# Mutations at the interface of a nanobody and a UPF0235 protein

The surface covered by the nanobody on its target, the UPF0235 protein IPK28_11850 from Devosiaceae, comprised an exposed strand, a helical stretch rich in leucine and alanine, and a partly basic helical region near the C-terminus, together with adjoining loops. All structures and binding outcomes described here were predicted computationally, and none came from an assay.

Target sequence: MNLRVTPNAGVDRIDGVERRDDGTEVLRVRVRAVPDRGRANAAVAELLAALLGVPRTAIALTSGETSRLKTVRVQGDSEAIRKRLAPLDPGAGG

Starting nanobody (VHH): QVQLQESGGGLVAAGGSLRLSCAASGNIFSIYRTGWYRQAPGKERELVASIFSDGSTFYADSVKGRFTISRDNAKNTVYLAMASLKPEDTAVYYCAALFLEYPPRGRRPPPATLYWGQGTQVTVSS

Structure prediction before any mutation:
């Protein structure tokens, strides 16, 4: 799952899926946490876990630890996860 | 814009029961998921239980069989019934709700904003 993360924002919010110019899709995410000492990454993991209904330990950052463009791996039931993401993806019907 | 208010915390003897409430107020909204979290002193905040709009639930292993999450959609209130309480359940309990903000007419998928309550203390004496 590819993310575009805005740290130090005024909200904890998932803005939706965005298709980039190269055809890849990213989930746009804002967190209040500052991008210091992994706090933003922890806040992103907590927000995604809340969205997907999985334990925070099921969310692992796989790339982009110091970048706003991140990749996470989500452990869990793939159909349940897909269902929970559908409202945020314009191609999925919402 | 949206506010969450926890209530129902307090001091209770081990083996006792409490029911926490999380009441949502503000603009008309669609609650996608509400979760109860707790944070004990010196520990990280952990998810205790959650309920999604379709009625599906999650419970942390440490509370399964003792805690029950439920929802009253008419009151925009989510409850956490806690039974067989242990001193290890002592923490500040927070509710957090993920709201879908339906945009003005048919544009983007709605953003999902996470709101937190201010917390309610639960203390379980041995």
């Amino acid at each position: 799952m590819n993310l575009r993360v805005t740290p130090n924002a005024g909200v904890d919010r998932i803005d939706g899926v965005e298709r980039r110019d190269d055809g890849t899709e990213v989930l746009r995410v804002r967190v209040r946490a500052v991008p210091d000492r992994g706090r933003a990454n922890a806040a992103v993991a907590e927000l995604l876990a809340a969205l997907l209904g999985v334990p925070r330990t099921a969310i692992a950052l796989t790339s982009g630890e110091t970048s706003r463009l991140k990749t996470v791996r989500v452990q869990g039931d793939s159909e349940a996860i897909r269902k929970r993401l559908a409202p945020l993806d314009p191609g999925a019907g919402g | 814009q949206v506010q969450l208010q926890e209530s129902g915390g307090g001091l209770v003897a081990a083996g006792g029961s409490l029911r926490l409430s999380c009441a949502a107020s503000g603009n008309i909204f669609s609650i996608y998921r509400t979760g109860w979290y707790r944070q004990a002193p010196g520990k990280e905040r952990e998810l205790v239980a959650s309920i999604f709009s379709d009625g599906s639930t999650f419970y942390a292993d440490s509370v399964k069989g003792r805690f029950t999450i439920s929802r009253d959609n008419a009151k925009n209130t989510v409850y956490l019934a806690m039974a067989s309480l242990k001193p290890e359940d002592t923490a500040v309990y927070y509710c957090a709700a993920l709201f879908l903000e339906y945009p003005p007419r048919g544009r983007r998928p709605p953003p999902a904003t996470l709101y937190w309550g201010q917390g309610t203390q639960v203390t379980v004496s041995s």

Residues are numbered sequentially along each chain, without an antibody numbering scheme. Each design introduced one mutation into the baseline, the best binder found up to that point, and was compared with it.

Design 1. The mutation Arg33→Asn shortened a CDR1 residue that lay against target Ala50 and hydrogen-bonded to its backbone. The predicted effect on binding was an improvement, and this design became the baseline. Asn33 kept the hydrogen bond, while binder Tyr32 reached target Pro87, binder Arg45 formed a salt bridge with target Glu46, and binder Leu47 met target Gly53. Removing a long, charged side chain may have let the nanobody settle more closely against the helix.

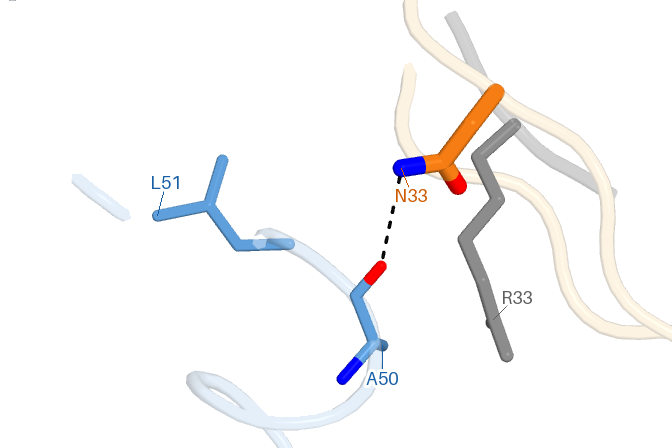
Arg33→Asn beside target Ala50 and Leu51, with the old side chain in gray, the new one in orange and target residues in blue. Throughout, dashed lines are the polar contacts of just the one model drawn; the description keeps to bonds found in a majority of the models.

Design 2. In CDR2, Ser56→Val replaced a small polar residue that hydrogen-bonded to target Arg84. After the mutation, the computed affinity was lower, and serine was retained. Valine only grazed Arg84, and although binder Asp54 gained a salt bridge to that arginine, contacts with target Leu52, Gly53 and Val54 were lost. A side chain branched close to the backbone may have fitted this loop poorly.

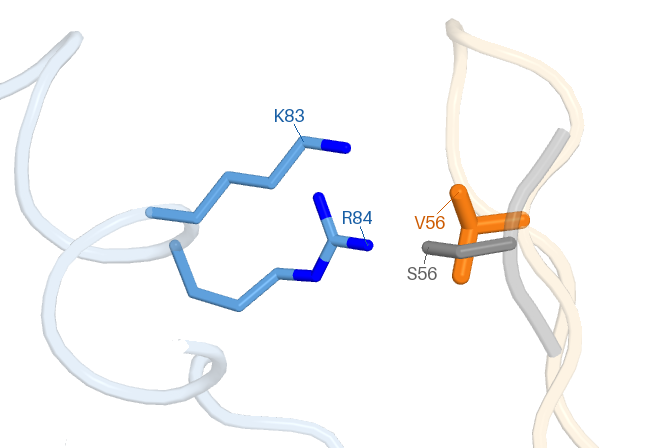
Ser56→Val beside target Lys83 and Arg84.

Design 3. Asn33→Met exchanged the CDR1 amide, hydrogen-bonded to the backbone of target Ala50, for a flexible nonpolar chain. The resulting nanobody was predicted to be about as tight a binder as the baseline, which stayed unchanged. Methionine rested against Ala50 without the hydrogen bond, and some contacts with target residues 52 to 54 lapsed. This suggested that the earlier gain owed more to removing arginine than to any special property of asparagine.

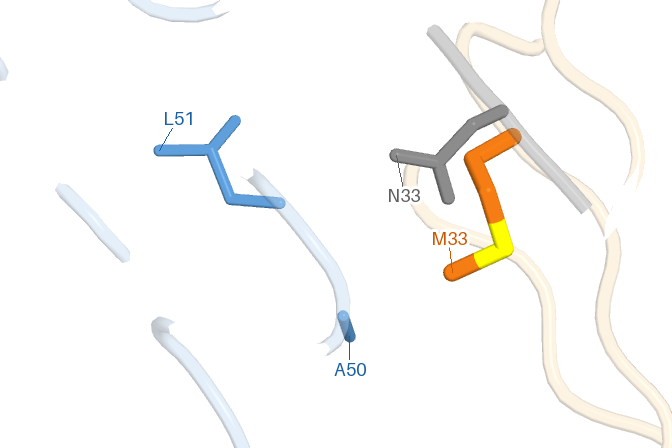
Asn33→Met beside target Ala50 and Leu51.

Design 4. Pro110→Tyr altered a CDR3 residue that made only glancing contact with target Ile14, Asp15, Pro87 and Leu88. The prediction was for a better binder than the baseline, and the mutation was carried forward. Tyr110 lay against target Pro87 and formed a backbone-to-backbone hydrogen bond with it, while binder Arg108 gained contact with target Pro87 and Asp89. Unlike proline, tyrosine has a backbone NH to donate, and aromatic rings stack well on proline; both features plausibly helped.

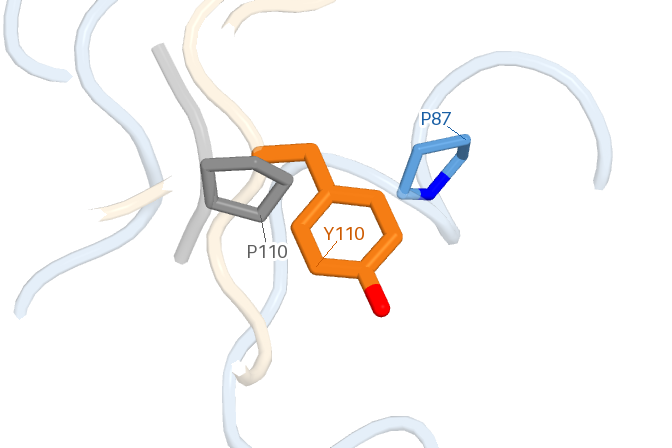
Pro110→Tyr beside target Pro87.

Design 5. Phe52→Glu put an acid in place of a CDR2 ring that touched target Leu51, Gly53 and Arg84. This variant was modelled as binding less tightly than the baseline and was set aside. Glu52 formed a salt bridge with Arg84, but the bridge from binder Asp54 to target Lys83 disappeared, as did the hydrogen bond from binder Asn33 to target Ala50. The new charge pair apparently could not repay the loss of nonpolar packing and neighbouring bonds.

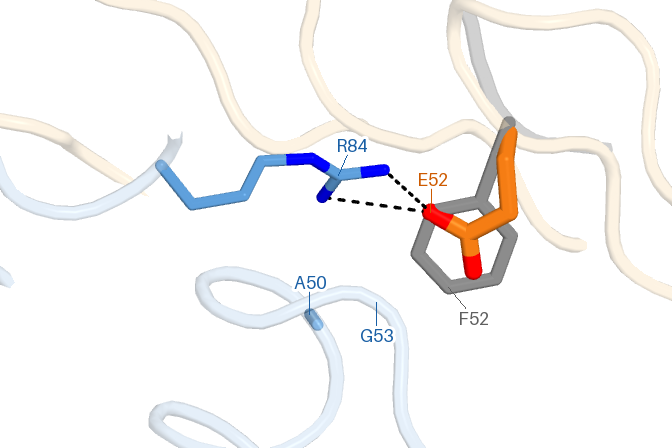
Phe52→Glu beside target Ala50, Gly53 and Arg84, with the old binder superimposed on the new pose.

Design 6. Tyr110→Met substituted a flexible chain at the CDR3 position that met target Pro87 through packing and a backbone hydrogen bond. Predicted binding strength was far lower than for the baseline, so tyrosine stayed. Met110 merely brushed target Ile14, Asp15 and Pro87, and binder Arg108 and Pro109 lost their contacts with target Pro87 and Leu88, respectively. Since methionine also has a backbone NH, the ring was probably needed to hold the loop where that bond could form.

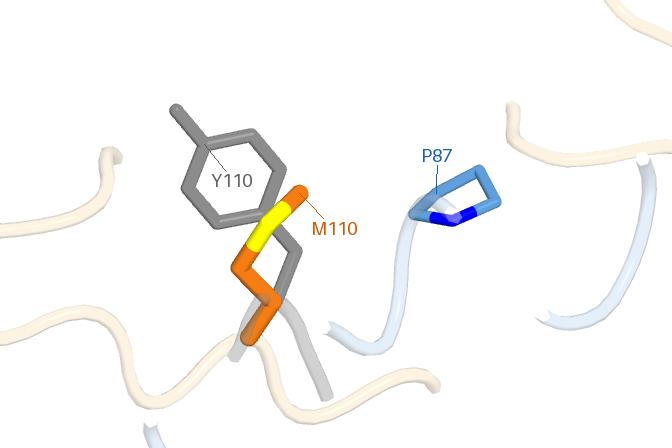
Tyr110→Met beside target Pro87.

Design 7. Ala112→Ser added a hydroxyl to a CDR3 residue whose backbone paired with that of Ile14 in the target strand. The computed effect on binding was a large reduction, and alanine was kept. The backbone bond survived and some contacts appeared elsewhere, but binder Tyr32 lost its hold on target Leu51 and Arg84. The hydroxyl may have been costly to bury and disturbed the surrounding packing, although the contacts of residue 112 itself did not explain the loss.

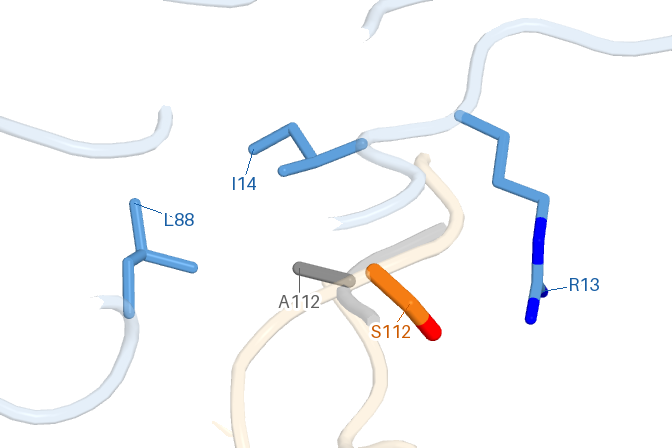
Ala112→Ser beside target Arg13, Ile14 and Leu88.

Design 8. Pro111→Ala removed a CDR3 ring that rested on target Arg13 and Asp15. Afterwards the predicted affinity was lower, and the baseline stood. Alanine reached only Arg13, binder Tyr110 lost its backbone bond to target Pro87, and binder Arg108 parted from target Pro87 and Asp89. Proline restricts backbone rotation, so it had probably kept the adjacent residues arranged for binding.

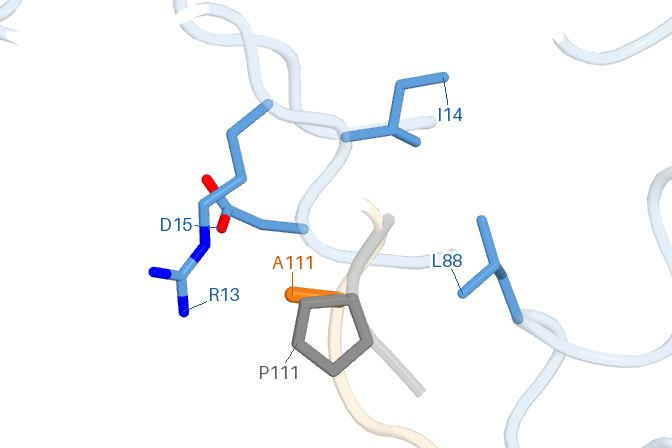
Pro111→Ala beside target Arg13, Ile14, Asp15 and Leu88.

Design 9. Leu98→Lys introduced a positive charge near the start of CDR3, where leucine lay against target Ala50 and Leu51. The result was predicted to be a far looser binder than the baseline and was discarded. It could not be placed reliably on the target, so no new contacts could be assigned. A likely cause was the cost of stripping water from a charged amine against a nonpolar helix face.

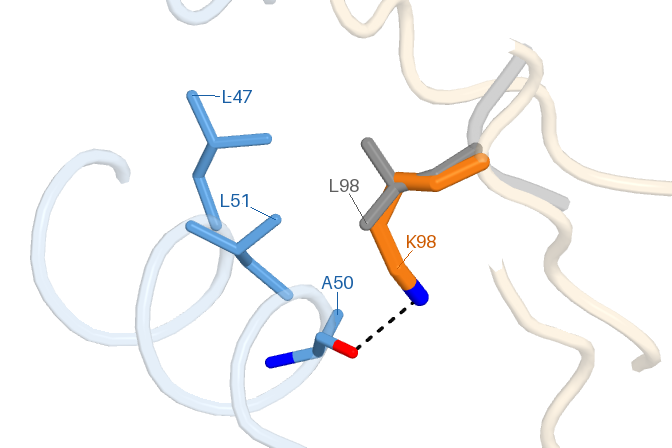
Leu98→Lys with target Leu47, Ala50 and Leu51.

Design 10. Tyr110→Leu placed a branched aliphatic group at the CDR3 position that covered target Pro87 and bonded to its backbone. The calculation indicated a far poorer binder than the baseline, and tyrosine was retained. Leu110 made only marginal contact with target Ile14, Pro87 and Leu88, while binder Arg108 withdrew from target Pro87 and Asp89. As with methionine, hydrophobicity alone seemed an inadequate substitute for a flat aromatic face.

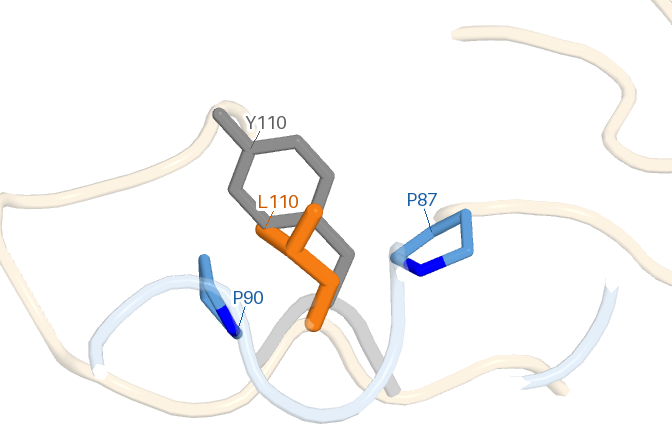
Tyr110→Leu beside target Pro87 and Pro90.

Design 11. Arg108→Tyr changed a CDR3 residue that ran along target Pro87 and Asp89 and hydrogen-bonded to the backbone of target Ala92. The variant was predicted to bind less tightly than the baseline and was not adopted. Tyrosine touched target Pro87, Pro90, Ala92 and Gly93 but lacked the hydrogen bond. Arginine probably suited this site because it could donate to a backbone carbonyl while placing positive charge near the acidic Asp89.

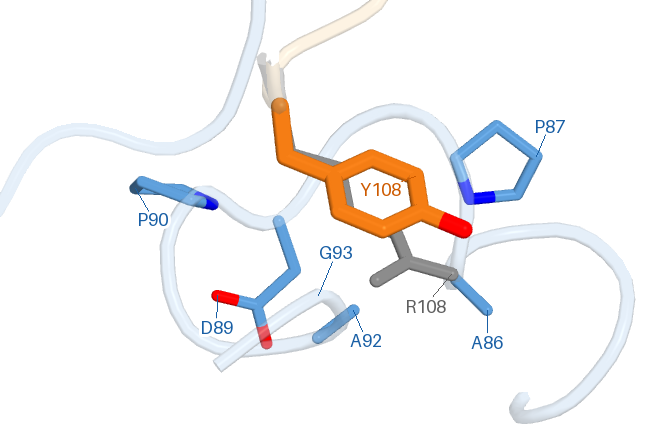
Arg108→Tyr beside target Ala86, Pro87, Asp89, Pro90, Ala92 and Gly93.

Design 12. Glu101→Trp put a large ring in place of a CDR3 acid that, in this baseline, only skimmed target Arg13. Computed binding strength seemed level with the baseline, which was kept. Tryptophan found no persistent partner on the target. The position appeared peripheral, and the salt bridge that Glu101 had made to Arg13 in the starting design probably contributed little.

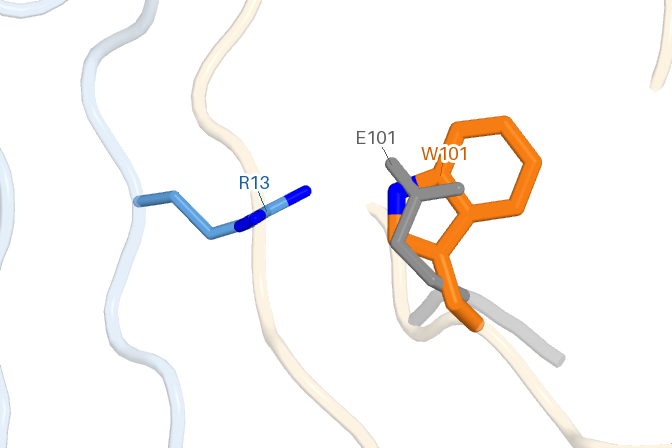
Glu101→Trp with target Arg13.

Design 13. Leu98→Ile moved the branch point of the CDR3 side chain adjoining target Ala50 and Leu51. Judged against the baseline, the predicted effect was an improvement, and the mutation was carried forward. Isoleucine kept the same partners. Binder Asn33 gained a hydrogen bond to the backbone of target Leu51, binder Leu47 met target Val54, and binder Leu114 met target Ala50, although binder Phe52 lost contact with target Leu51. The altered shape may have seated the neighbouring residues better while keeping the patch nonpolar.

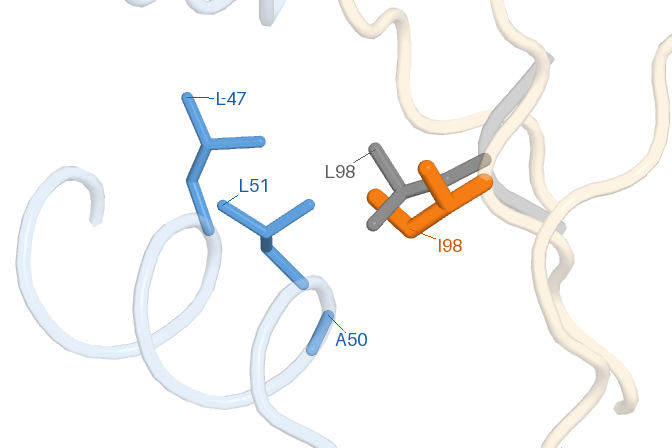
Leu98→Ile beside target Leu47, Ala50 and Leu51.

Design 14. Ile98→Arg brought a long, basic side chain to the same CDR3 site against target Ala50 and Leu51. After this mutation the modelled affinity was far lower, and isoleucine remained. Arginine touched only Leu51, and the nanobody shifted on the target, with binder Tyr32 no longer lying against target Arg84 and Pro87. Together with the lysine result, this suggested that the patch could not accommodate a long, positively charged residue.

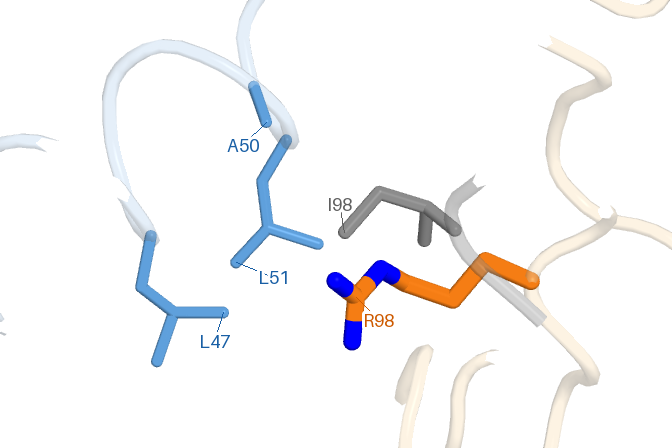
Ile98→Arg beside target Leu47, Ala50 and Leu51.

Design 15. Tyr110→Phe removed the hydroxyl from the CDR3 residue that lay on target Pro87 and shared a backbone hydrogen bond with it. Predicted binding was on par with the baseline, so tyrosine was left in place. Phenylalanine preserved both interactions. Set beside the methionine and leucine variants, this pointed to the aromatic ring as the useful feature and the hydroxyl as dispensable.

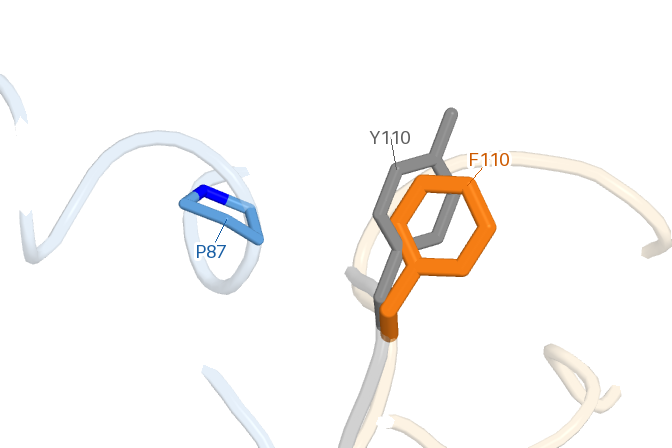
Tyr110→Phe beside target Pro87.

Design 16. Ser56→Trp greatly enlarged the CDR2 residue hydrogen-bonded to target Arg84. This variant was computed to bind about as tightly as the baseline and was not carried forward. Tryptophan leaned against Arg84, and that contact may have compensated for the missing hydrogen bond. Valine had offered neither interaction, which could explain why it fared worse despite being smaller.

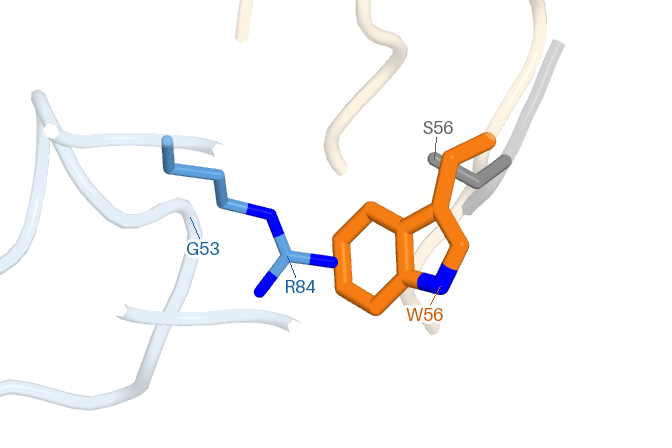
Ser56→Trp beside target Gly53 and Arg84.

Design 17. Leu114→Phe enlarged a CDR3 residue that paired with the backbone of target Asp12 and touched target Leu47 and Ala50. Predicted binding strength was lower than for the baseline, and leucine was kept. Phenylalanine preserved the backbone bond and contacted target Asp12, Ile14 and Leu47, but no longer Ala50. Binder Tyr32 lost contact with target Pro87, and binder Asn33 its bond to target Leu51, suggesting that the larger ring displaced other parts of the interface.

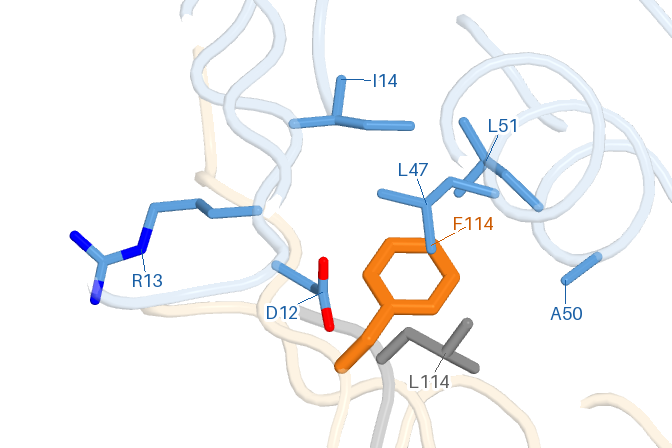
Leu114→Phe beside target Asp12, Arg13, Ile14, Leu47, Ala50 and Leu51.

The best nanobody overall was design 13, which combined Arg33→Asn, Pro110→Tyr and Leu98→Ile. It was predicted to bind far better than the starting design, and its interface was modelled with confidence.

Final sequence: QVQLQESGGGLVAAGGSLRLSCAASGNIFSIYNTGWYRQAPGKERELVASIFSDGSTFYADSVKGRFTISRDNAKNTVYLAMASLKPEDTAVYYCAAIFLEYPPRGRRPYPATLYWGQGTQVTVSS

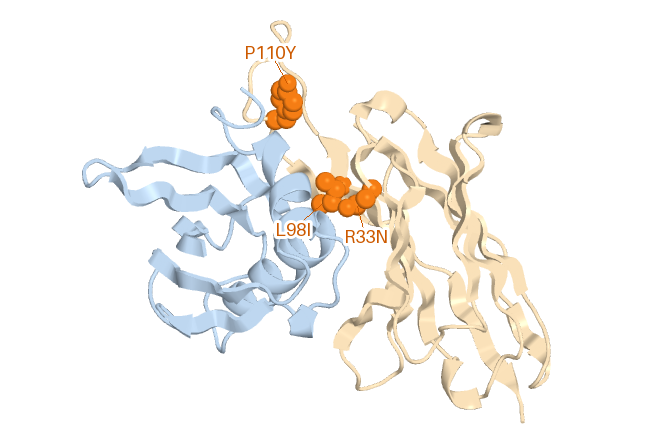
The whole final complex, with the target in pale blue, the binder in pale orange and side chains that differ from the start as orange spheres.

Against the target helix bearing Leu47, Ala50 and Leu51, the predictions favored aliphatic binder residues, isoleucine at 98 and leucine at 114, alongside an uncharged residue at 33. Around target Pro87 they favored an aromatic ring at binder position 110, flanked by Arg108 and Pro111. The target strand was engaged through backbone bonds from binder Ala112 and Leu114. Near target Arg84, the preferred binder residues were phenylalanine at 52 and, at 56, one able to hydrogen-bond to the arginine or lie against it. Binder Tyr32 spanned both helical regions, although it was never itself mutated.

The predictions weighed most heavily against positive charge at binder position 98, nonaromatic replacements at 110 and serine at 112. They also disfavored glutamate at 52, valine at 56, tyrosine at 108, alanine at 111 and phenylalanine at 114. Overall, they favored closely fitted nonpolar side chains and a CDR3 loop shaped to keep its backbone hydrogen bonds to the target.